User: The target is Helicobacter endoribonuclease YbeY.

Target sequence: MQTQYTKSSPMPRLDIDENSPYKQQLEKLLLEILNLGLIKGDFSHCNLEVVFVDSKTMREINRTHRGKDSTTDVLSFPLECDFDFQSLDDTAPFERLLGSIVINTELAKAMSESYNHTLIDEISLLFIHGFLHILGYDHEVDNGEQRALEQCIIESIGLKQSLIVRVQGD

Starting minibinder: SMEDAISEYIRLLELAESAFIKKVKENKGDEKMYEKLLKQYESVLVNIYLRFLRKANAARAEAEAAQ

The predicted pose of the binder on its target:
């Protein structure tokens, strides 16, 4: 049998502050997500930025970019664009930036307490949500496809059941 | 350094604006393309800001370690 995809798709490199307590867990999580085979794509030679901020910084980003003077738990910013930004003046442009996921750790902690799971449990959900959005899923205009995929990922990897409740309550 | 972070931030903003304007001009009169490009440009501006934040924070941490 001939297969065109017998070689593994490498995962994107996660660009996270090396001193972050979440880096190793999110790298493991991303590998687990991709190993499910639910997400198609060629992630060779690309990276995915993850930035952790407080509520004040998230509010500033949300106000400046989305015109909302409020904070939120996660924002994501796909960098796929039709004008040639990434190659204009990067002296070593050997990785394609998929985009950025911005996670509000203060609100993540509050939500983890509200749903009675750990901070890293909540951050894992926010990462899954942001990653799917980077890939083009958009629950604000879909028919529930993103939420269904999030639930499937949570269940297949064996993450906390409270995260299913969290997805449904959003 | 903080000066390097600020200089890169300004440079990237100028490059992004120039690339955006060029693409808008190439597609003059196409309202759907303009709306798409504007949305993309807004995401690019946030990505540039996030890069600045990380570099500025690293510069601040380095300066504090030298104290």
């Amino acid at each position: 049998m001939q297969t065109q995809y017998t070689k593994s798709s490498p995962m994107p490199r996660l660009d996270i502050d090396e001193n972050s307590p979440y880096k190793q867990q999110l790298e493991k999580l991303l590998l687990e997500i991709l190993n499910l085979g639910l997400i198609k794509g060629d992630f060779s030679h690309c990276n995915l930025e993850v930035v952790f901020v407080d509520s004040k910084t998230m509010r500033e980003i949300n106000r400046t970019h989305r015109g909302k003077d409020s904070t939120t738990d996660v924002l994501s910013f796909p960098l796929e664009c039709d004008f040639d930004f990434q190659s204009l003046d990067d002296t070593a442009p050997f990785e394609r930036l998929l985009g950025s996921i911005v996670i509000n750790t203060e609100l993540a902690k509050a939500m983890s307490e509200s749903y009675n799971h750990t901070l890293i449990d909540e951050i894992s959900l926010l990462f899954i949500h942001g990653f799917l959005h980077i890939l083009g899923y958009d629950h604000e205009v879909d028919n529930g496809e993103q939420r269904a995929l999030e639930q499937c990922i949570i269940e297949s990897i064996g993450l906390k059941q409270s995260l299913i409740v969290r997805v449904q309550g959003d | 350094s903080m000066e390097d972070a600020i200089s890169e931030y300004i440079r990237l903003l100028e490059l992004a604006e120039s690339a955006f304007i060029k693409k808008v001009k190439e597609n003059k009169g196409d309202e759907k393309m303009y709306e798409k490009l504007l949305k993309q440009y807004e995401s690019v501006l946030v990505n540039i800001y996030l890069r600045f934040l990380r570099k500025a924070n690293a510069a601040r941490a380095e300066a504090e370690a030298a104290q």

Advisor: All structures and binding effects here are computed, not measured, and may be mistaken.

User: What do Phe20Lys, Ser43Phe and Leu50Tyr do to the binder?

Advisor: They are predicted to impair binding. In the starting design, Phe20 on helix 1 meets target Phe83, while Ser43 and Leu50 on helix 2 meet target Phe77 and Val51/Val102 respectively. The new complex cannot be placed reliably. Added bulk may crowd the interface, and the start remains the incumbent.

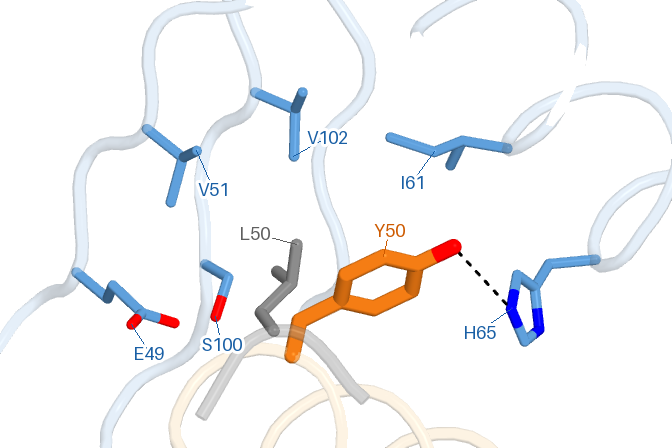
Leu50Tyr near target Val51, Ser100 and Val102, with the old side chain gray, the new one orange and target residues blue. These views use one predicted model apiece and draw its polar contacts as dashes; the text counts only contacts that most of the models share.

User: What about Gln40His, Val46Phe and Tyr49Leu?

Advisor: Computed binding goes down. Along helix 2, Gln40 hydrogen-bonds to target Asp82, Val46 rests against target His65 and Phe77, and Tyr49 meets target Ile61. No dependable arrangement emerges afterward, so the cause is unclear.

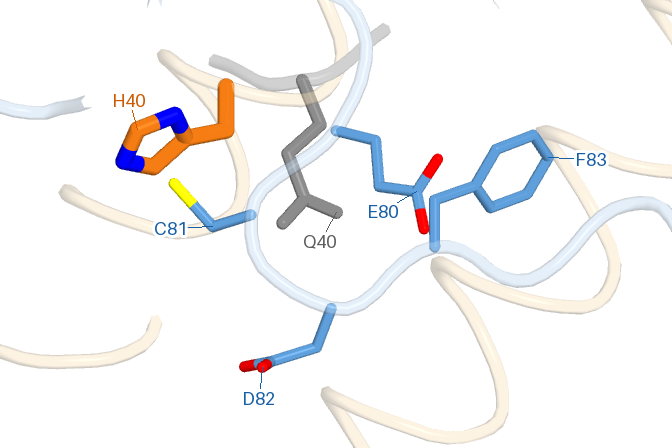
Gln40His beside target Cys81 and Asp82.

User: And Ala16Tyr, Gln40Arg and Glu42Ala?

Advisor: This design is less likely to bind, by the model. Its placement is too uncertain to give contacts. Glu42 only grazes target His65 beforehand, but tyrosine may not fit where helix 1's Ala16 meets target Phe85, and arginine may disrupt Gln40's hydrogen bonds.

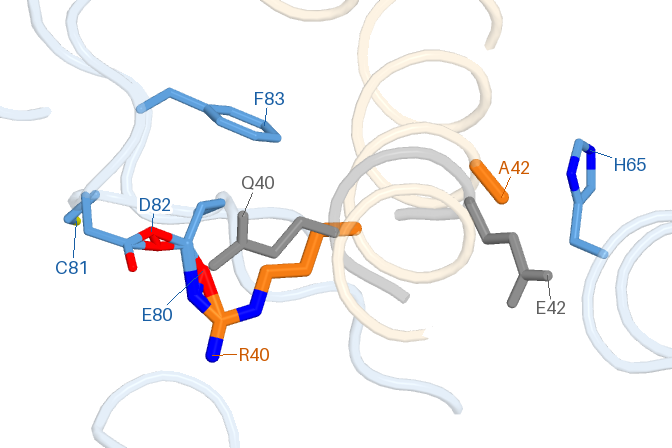
Gln40Arg and Glu42Ala with target His65 and Asp82.

User: How do Ile21Asn, Leu37Ile and Asn57Gln fare?

Advisor: Predicted binding is much stronger, making this the incumbent. On helix 2, Ile37 settles against target Phe83, which leucine only brushes, and the longer Gln57 gains a hydrogen bond to target Phe52's backbone. Position 21 on helix 1 has no lasting contact either way. Binder Lys39 and Ser43 also engage target Glu80. No single substitution can take the credit.

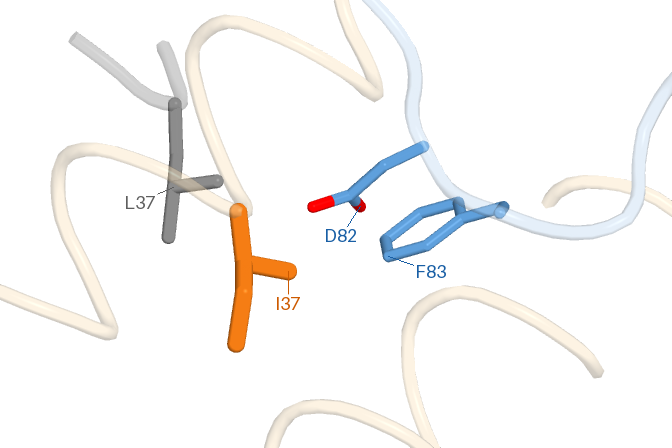
Leu37Ile beside target Asp82 and Phe83.

User: What follows from Lys23Glu, Lys39Pro and Asn47His?

Advisor: They are predicted to be advantageous, and all are carried forward. On helix 2, Asn47 leans on target Leu97, whereas His47 also reaches Leu79, Phe94 and their neighbors and hydrogen-bonds to Phe77's backbone. That may offset Pro39 giving up the salt bridge to target Glu80. Position 23 on helix 1 stays against target Phe83.

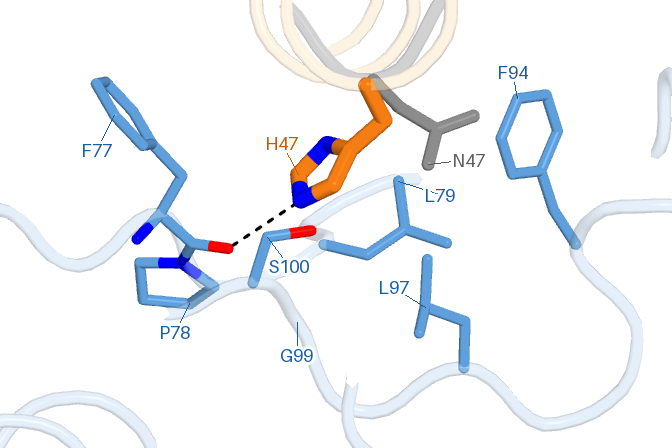
Asn47His among target Phe77, Leu79, Phe94 and Leu97.

User: Suppose helix 1 takes Arg11Glu, Leu12Trp and Glu23Leu.

Advisor: Predicted binding is weaker. Glu11 cannot keep arginine's salt bridge to target Asp89, and Trp12 trades leucine's contacts with target Pro93 and Phe94 for Leu88. Leu23 still meets target Phe83. Charge reversal or added bulk could be responsible.

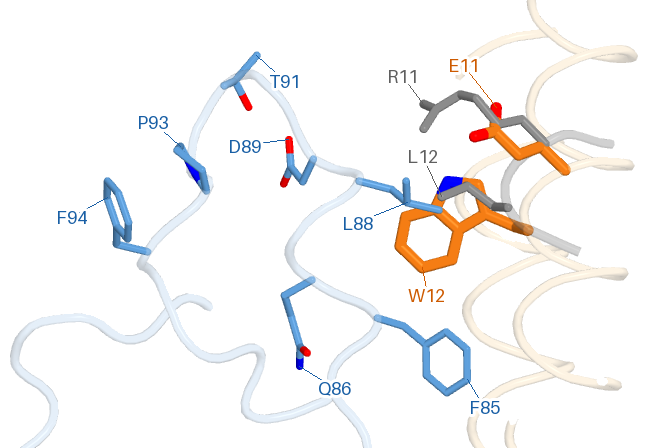
Leu12Trp and Arg11Glu near target Leu88, Asp89, Pro93 and Phe94.

User: And Leu12Glu with Val46Ile?

Advisor: The pair is predicted to be tolerated, with no gain to displace the incumbent. Glu12 lets go of target Pro93 and Phe94, suggesting those contacts are dispensable. Ile46, branched and nonpolar like valine, stays against target His65 and Phe77.

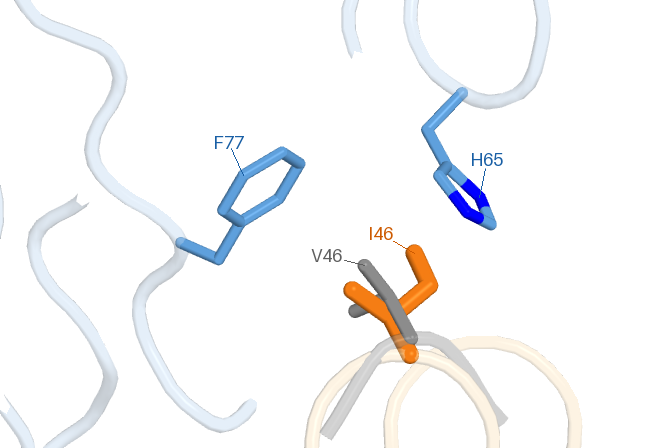
Val46Ile beside target His65 and Phe77.

User: What about Arg11Gln, Gln40Tyr and Arg54His?

Advisor: Computed binding goes down. The binder shifts, and Tyr40 lies along the target's Pro78–Phe83 stretch without glutamine's hydrogen bonds to Asp82. Gln11 loses the salt bridge to target Asp89, and helix 2's His54 loses those to target Asp15 and Glu49. These polar losses plausibly outweigh the ring's new contacts.

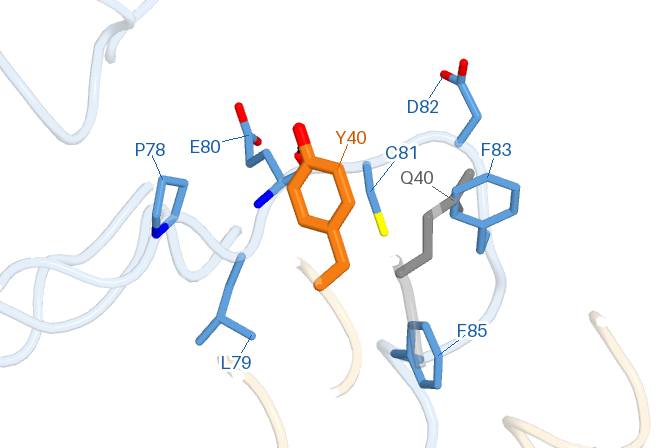
Gln40Tyr along target Pro78 to Phe83.

User: How about Gln40Glu and His47Asn?

Advisor: This design is more likely to bind, by the model, and becomes the incumbent. The restored Asn47 has fewer neighbors than histidine, but keeps the bond to target Phe77's backbone and adds hydrogen bonds to target Ser100's backbone and side chain, a good use of an amide. Glu40 keeps the bond to target Asp82's backbone despite their like charges, while binder Lys36 forms a salt bridge with Asp82. Histidine evidently is not needed to keep the earlier gain.

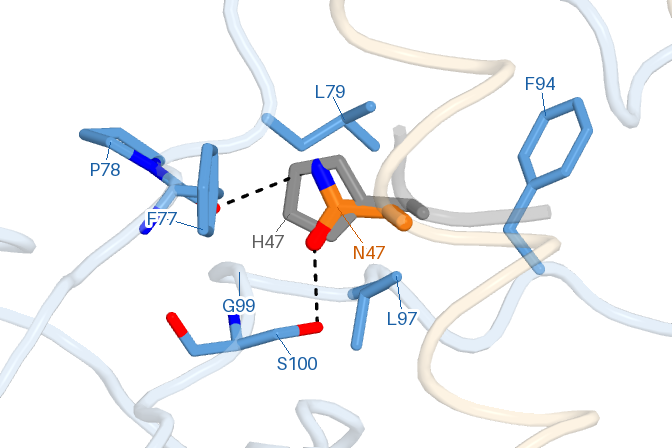
His47Asn near target Phe77, Leu97 and Ser100.

User: What do Ala19Glu and Val46Ala do?

Advisor: They are predicted to impair binding severely. Position 19 on helix 1 still meets target Phe83, and position 46 still meets target His65 and Phe77, so the contacts explain little. Alanine may fill its space poorly, or Glu19 may add unwelcome charge near an acidic target loop.

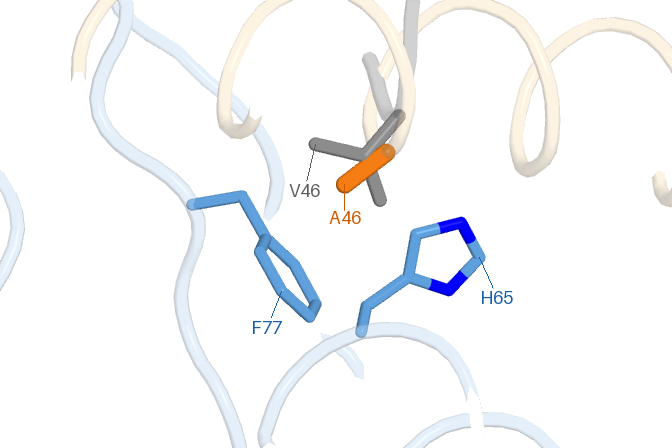
Val46Ala beside target His65 and Phe77.

User: And Lys36Asn, Arg51Leu and Arg54Val, on helix 2?

Advisor: Predicted binding is far weaker. Lys36's salt bridge to target Asp82 disappears, as do the arginines' links to target Asp15 and Glu49. The binder moves, bringing Leu51 against target Phe77 and Leu79, and Val54 against target Ile61 and His65. Nonpolar contacts apparently cannot make up for the lost charge pairing.

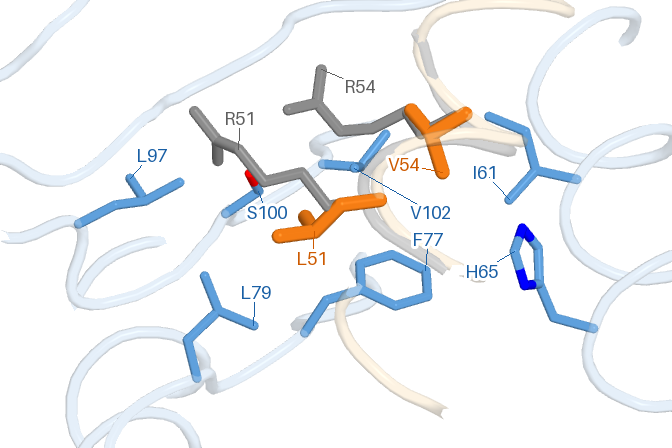
Arg54Val and Arg51Leu near target Ile61, His65, Phe77 and Leu79, with the old binder laid onto the new pose.

User: What happens with Ser7Ala and Glu42Lys?

Advisor: Computed binding is essentially unchanged, so the incumbent stays. Neither position 7 on helix 1 nor position 42 on helix 2 holds a lasting target contact before or after, which probably explains the indifference.

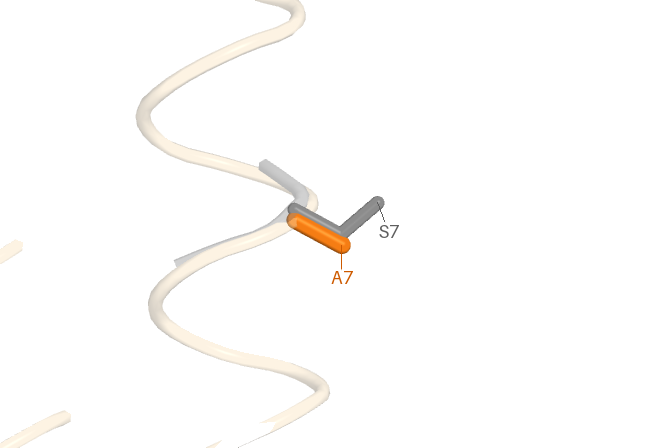
Ser7Ala, with no target residue close enough to draw.

User: How do Ser18Lys, Lys36Glu and Arg51Leu fare?

Advisor: They are predicted to be tolerated, but are not kept. Helix 1's position 18 goes from no contact to grazing target Leu88. Glu36 loses the salt bridge to target Asp82, and Leu51 those to target Asp15 and Glu49. Since Arg54 remains here, its replacement becomes the leading suspect in the earlier large drop.

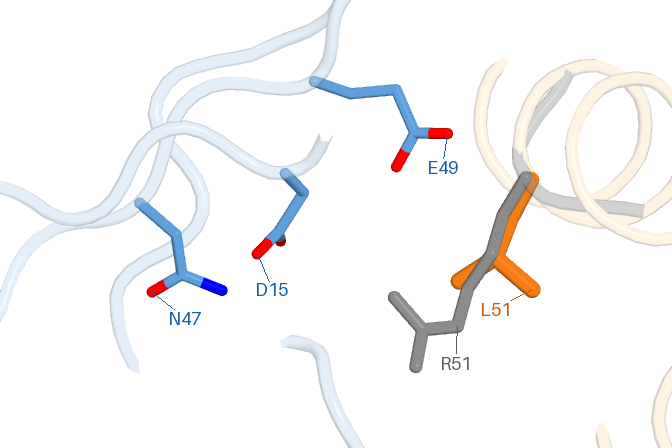
Arg51Leu near target Asp15 and Glu49.

User: What about Glu40Gln and Val44Ile?

Advisor: Predicted binding holds level, and the incumbent stands. Gln40 removes the like-charge pairing with target Asp82 and hydrogen-bonds to its side chain. On helix 2, Ile44 adds target Phe83 to valine's partners Leu79, Cys81 and Phe85. This hints that Asn47 matters more than Glu40 to the incumbent's advantage, though Val44Ile clouds the comparison.

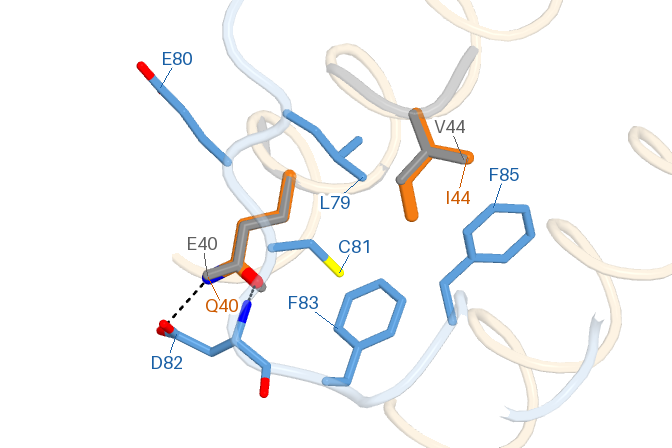
Glu40Gln and Val44Ile near target Leu79, Asp82, Phe83 and Phe85.

User: And Leu15Val, Ala16Phe and Leu53Lys?

Advisor: This design is much less likely to bind, by the model. On helix 1, positions 15 and 16 leave target Leu88 and Phe85, respectively, for Phe83. On helix 2, Lys53 abandons leucine's contact with target Val51 and just skims Thr57. A charge suits that nonpolar spot poorly, and a ring at 16 again accompanies a loss, so either could contribute.

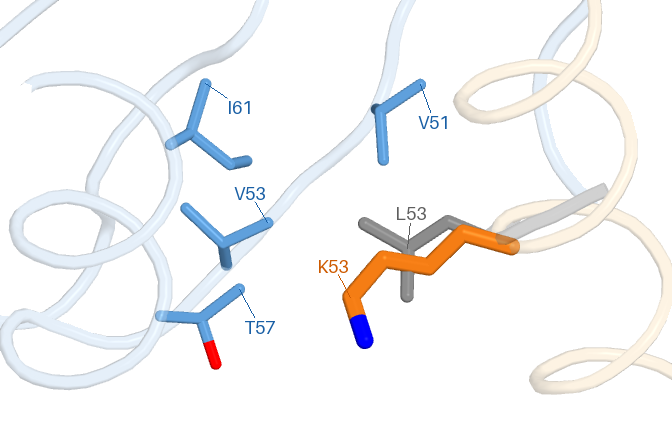
Leu53Lys near target Val51 and Thr57.

User: What do Ala19Arg and Arg51Lys do?

Advisor: Computed binding hardly moves, so neither is adopted. Arg19 exchanges alanine's contact with target Phe83 for a hydrogen bond to Asp82's backbone. Lys51 loses the salt bridge to target Asp15 but keeps the one to Glu49, consistent with an undemanding position.

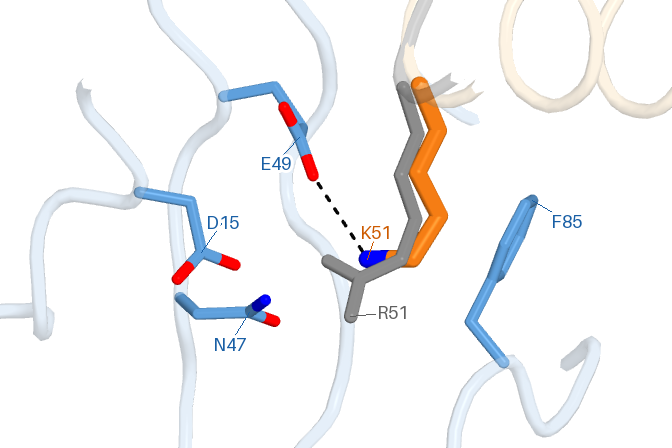
Arg51Lys near target Asp15 and Glu49.

User: How about Arg11Gly, Ala19Leu and Glu40Asp?

Advisor: These are predicted to be tolerated, without improving on the incumbent. Gly11 gives up the salt bridge to target Asp89, so that pairing looks optional. Leu19 stays against target Phe83, and the shorter Asp40 retains only target Cys81. New contacts from binder Leu12 and Leu15 to Phe83 may compensate.

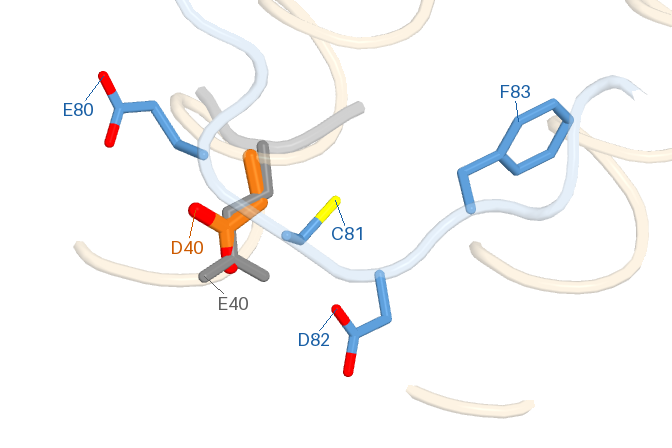
Glu40Asp beside target Cys81 and Asp82.

User: Which design comes out best, and what does this target want?

Advisor: The best carries Ile21Asn, Lys23Glu, Leu37Ile, Lys39Pro, Gln40Glu and Asn57Gln. Its modelled interface is confident, and its predicted binding is far stronger than the start's.

Final minibinder: SMEDAISEYIRLLELAESAFNKEVKENKGDEKMYEKILPEYESVLVNIYLRFLRKAQAARAEAEAAQ

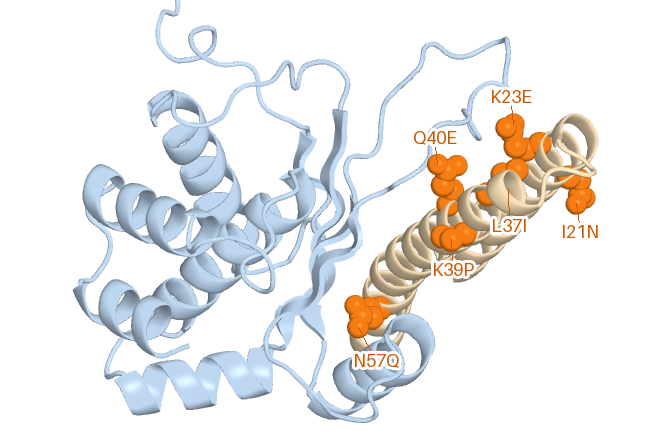
The final complex, with the target pale blue, the binder pale orange and side chains differing from the start as orange spheres.

The predictions favor an interface carried mainly by helix 2, though substitutions made in groups leave each position's role an inference. Polar anchors include binder Asn47 bonding to target Phe77 and Ser100, Arg54 engaging target Asp15 and Glu49, and Gln57 reaching target Phe52's backbone. Position 40 suits glutamate or glutamine beside target Asp82, and accepts aspartate.

Around these, the predictions favor medium nonpolar side chains: valine or isoleucine at binder positions 44 and 46, facing target Leu79/Phe85 and His65/Phe77, and leucine at 50 and 53, facing target Val102 and Val51. On helix 1, Leu15 and a small Ala16 fit target Leu88 and Phe85. Binder positions 7, 11, 36, 42 and 51 appear more forgiving.

The changes to avoid, each seen only in designs with weaker predicted binding, are aromatic rings at 16, 40, 43, 46 or 50, arginine at 40, alanine at 46, glutamate at 19, lysine at 53 and the loss of Arg54.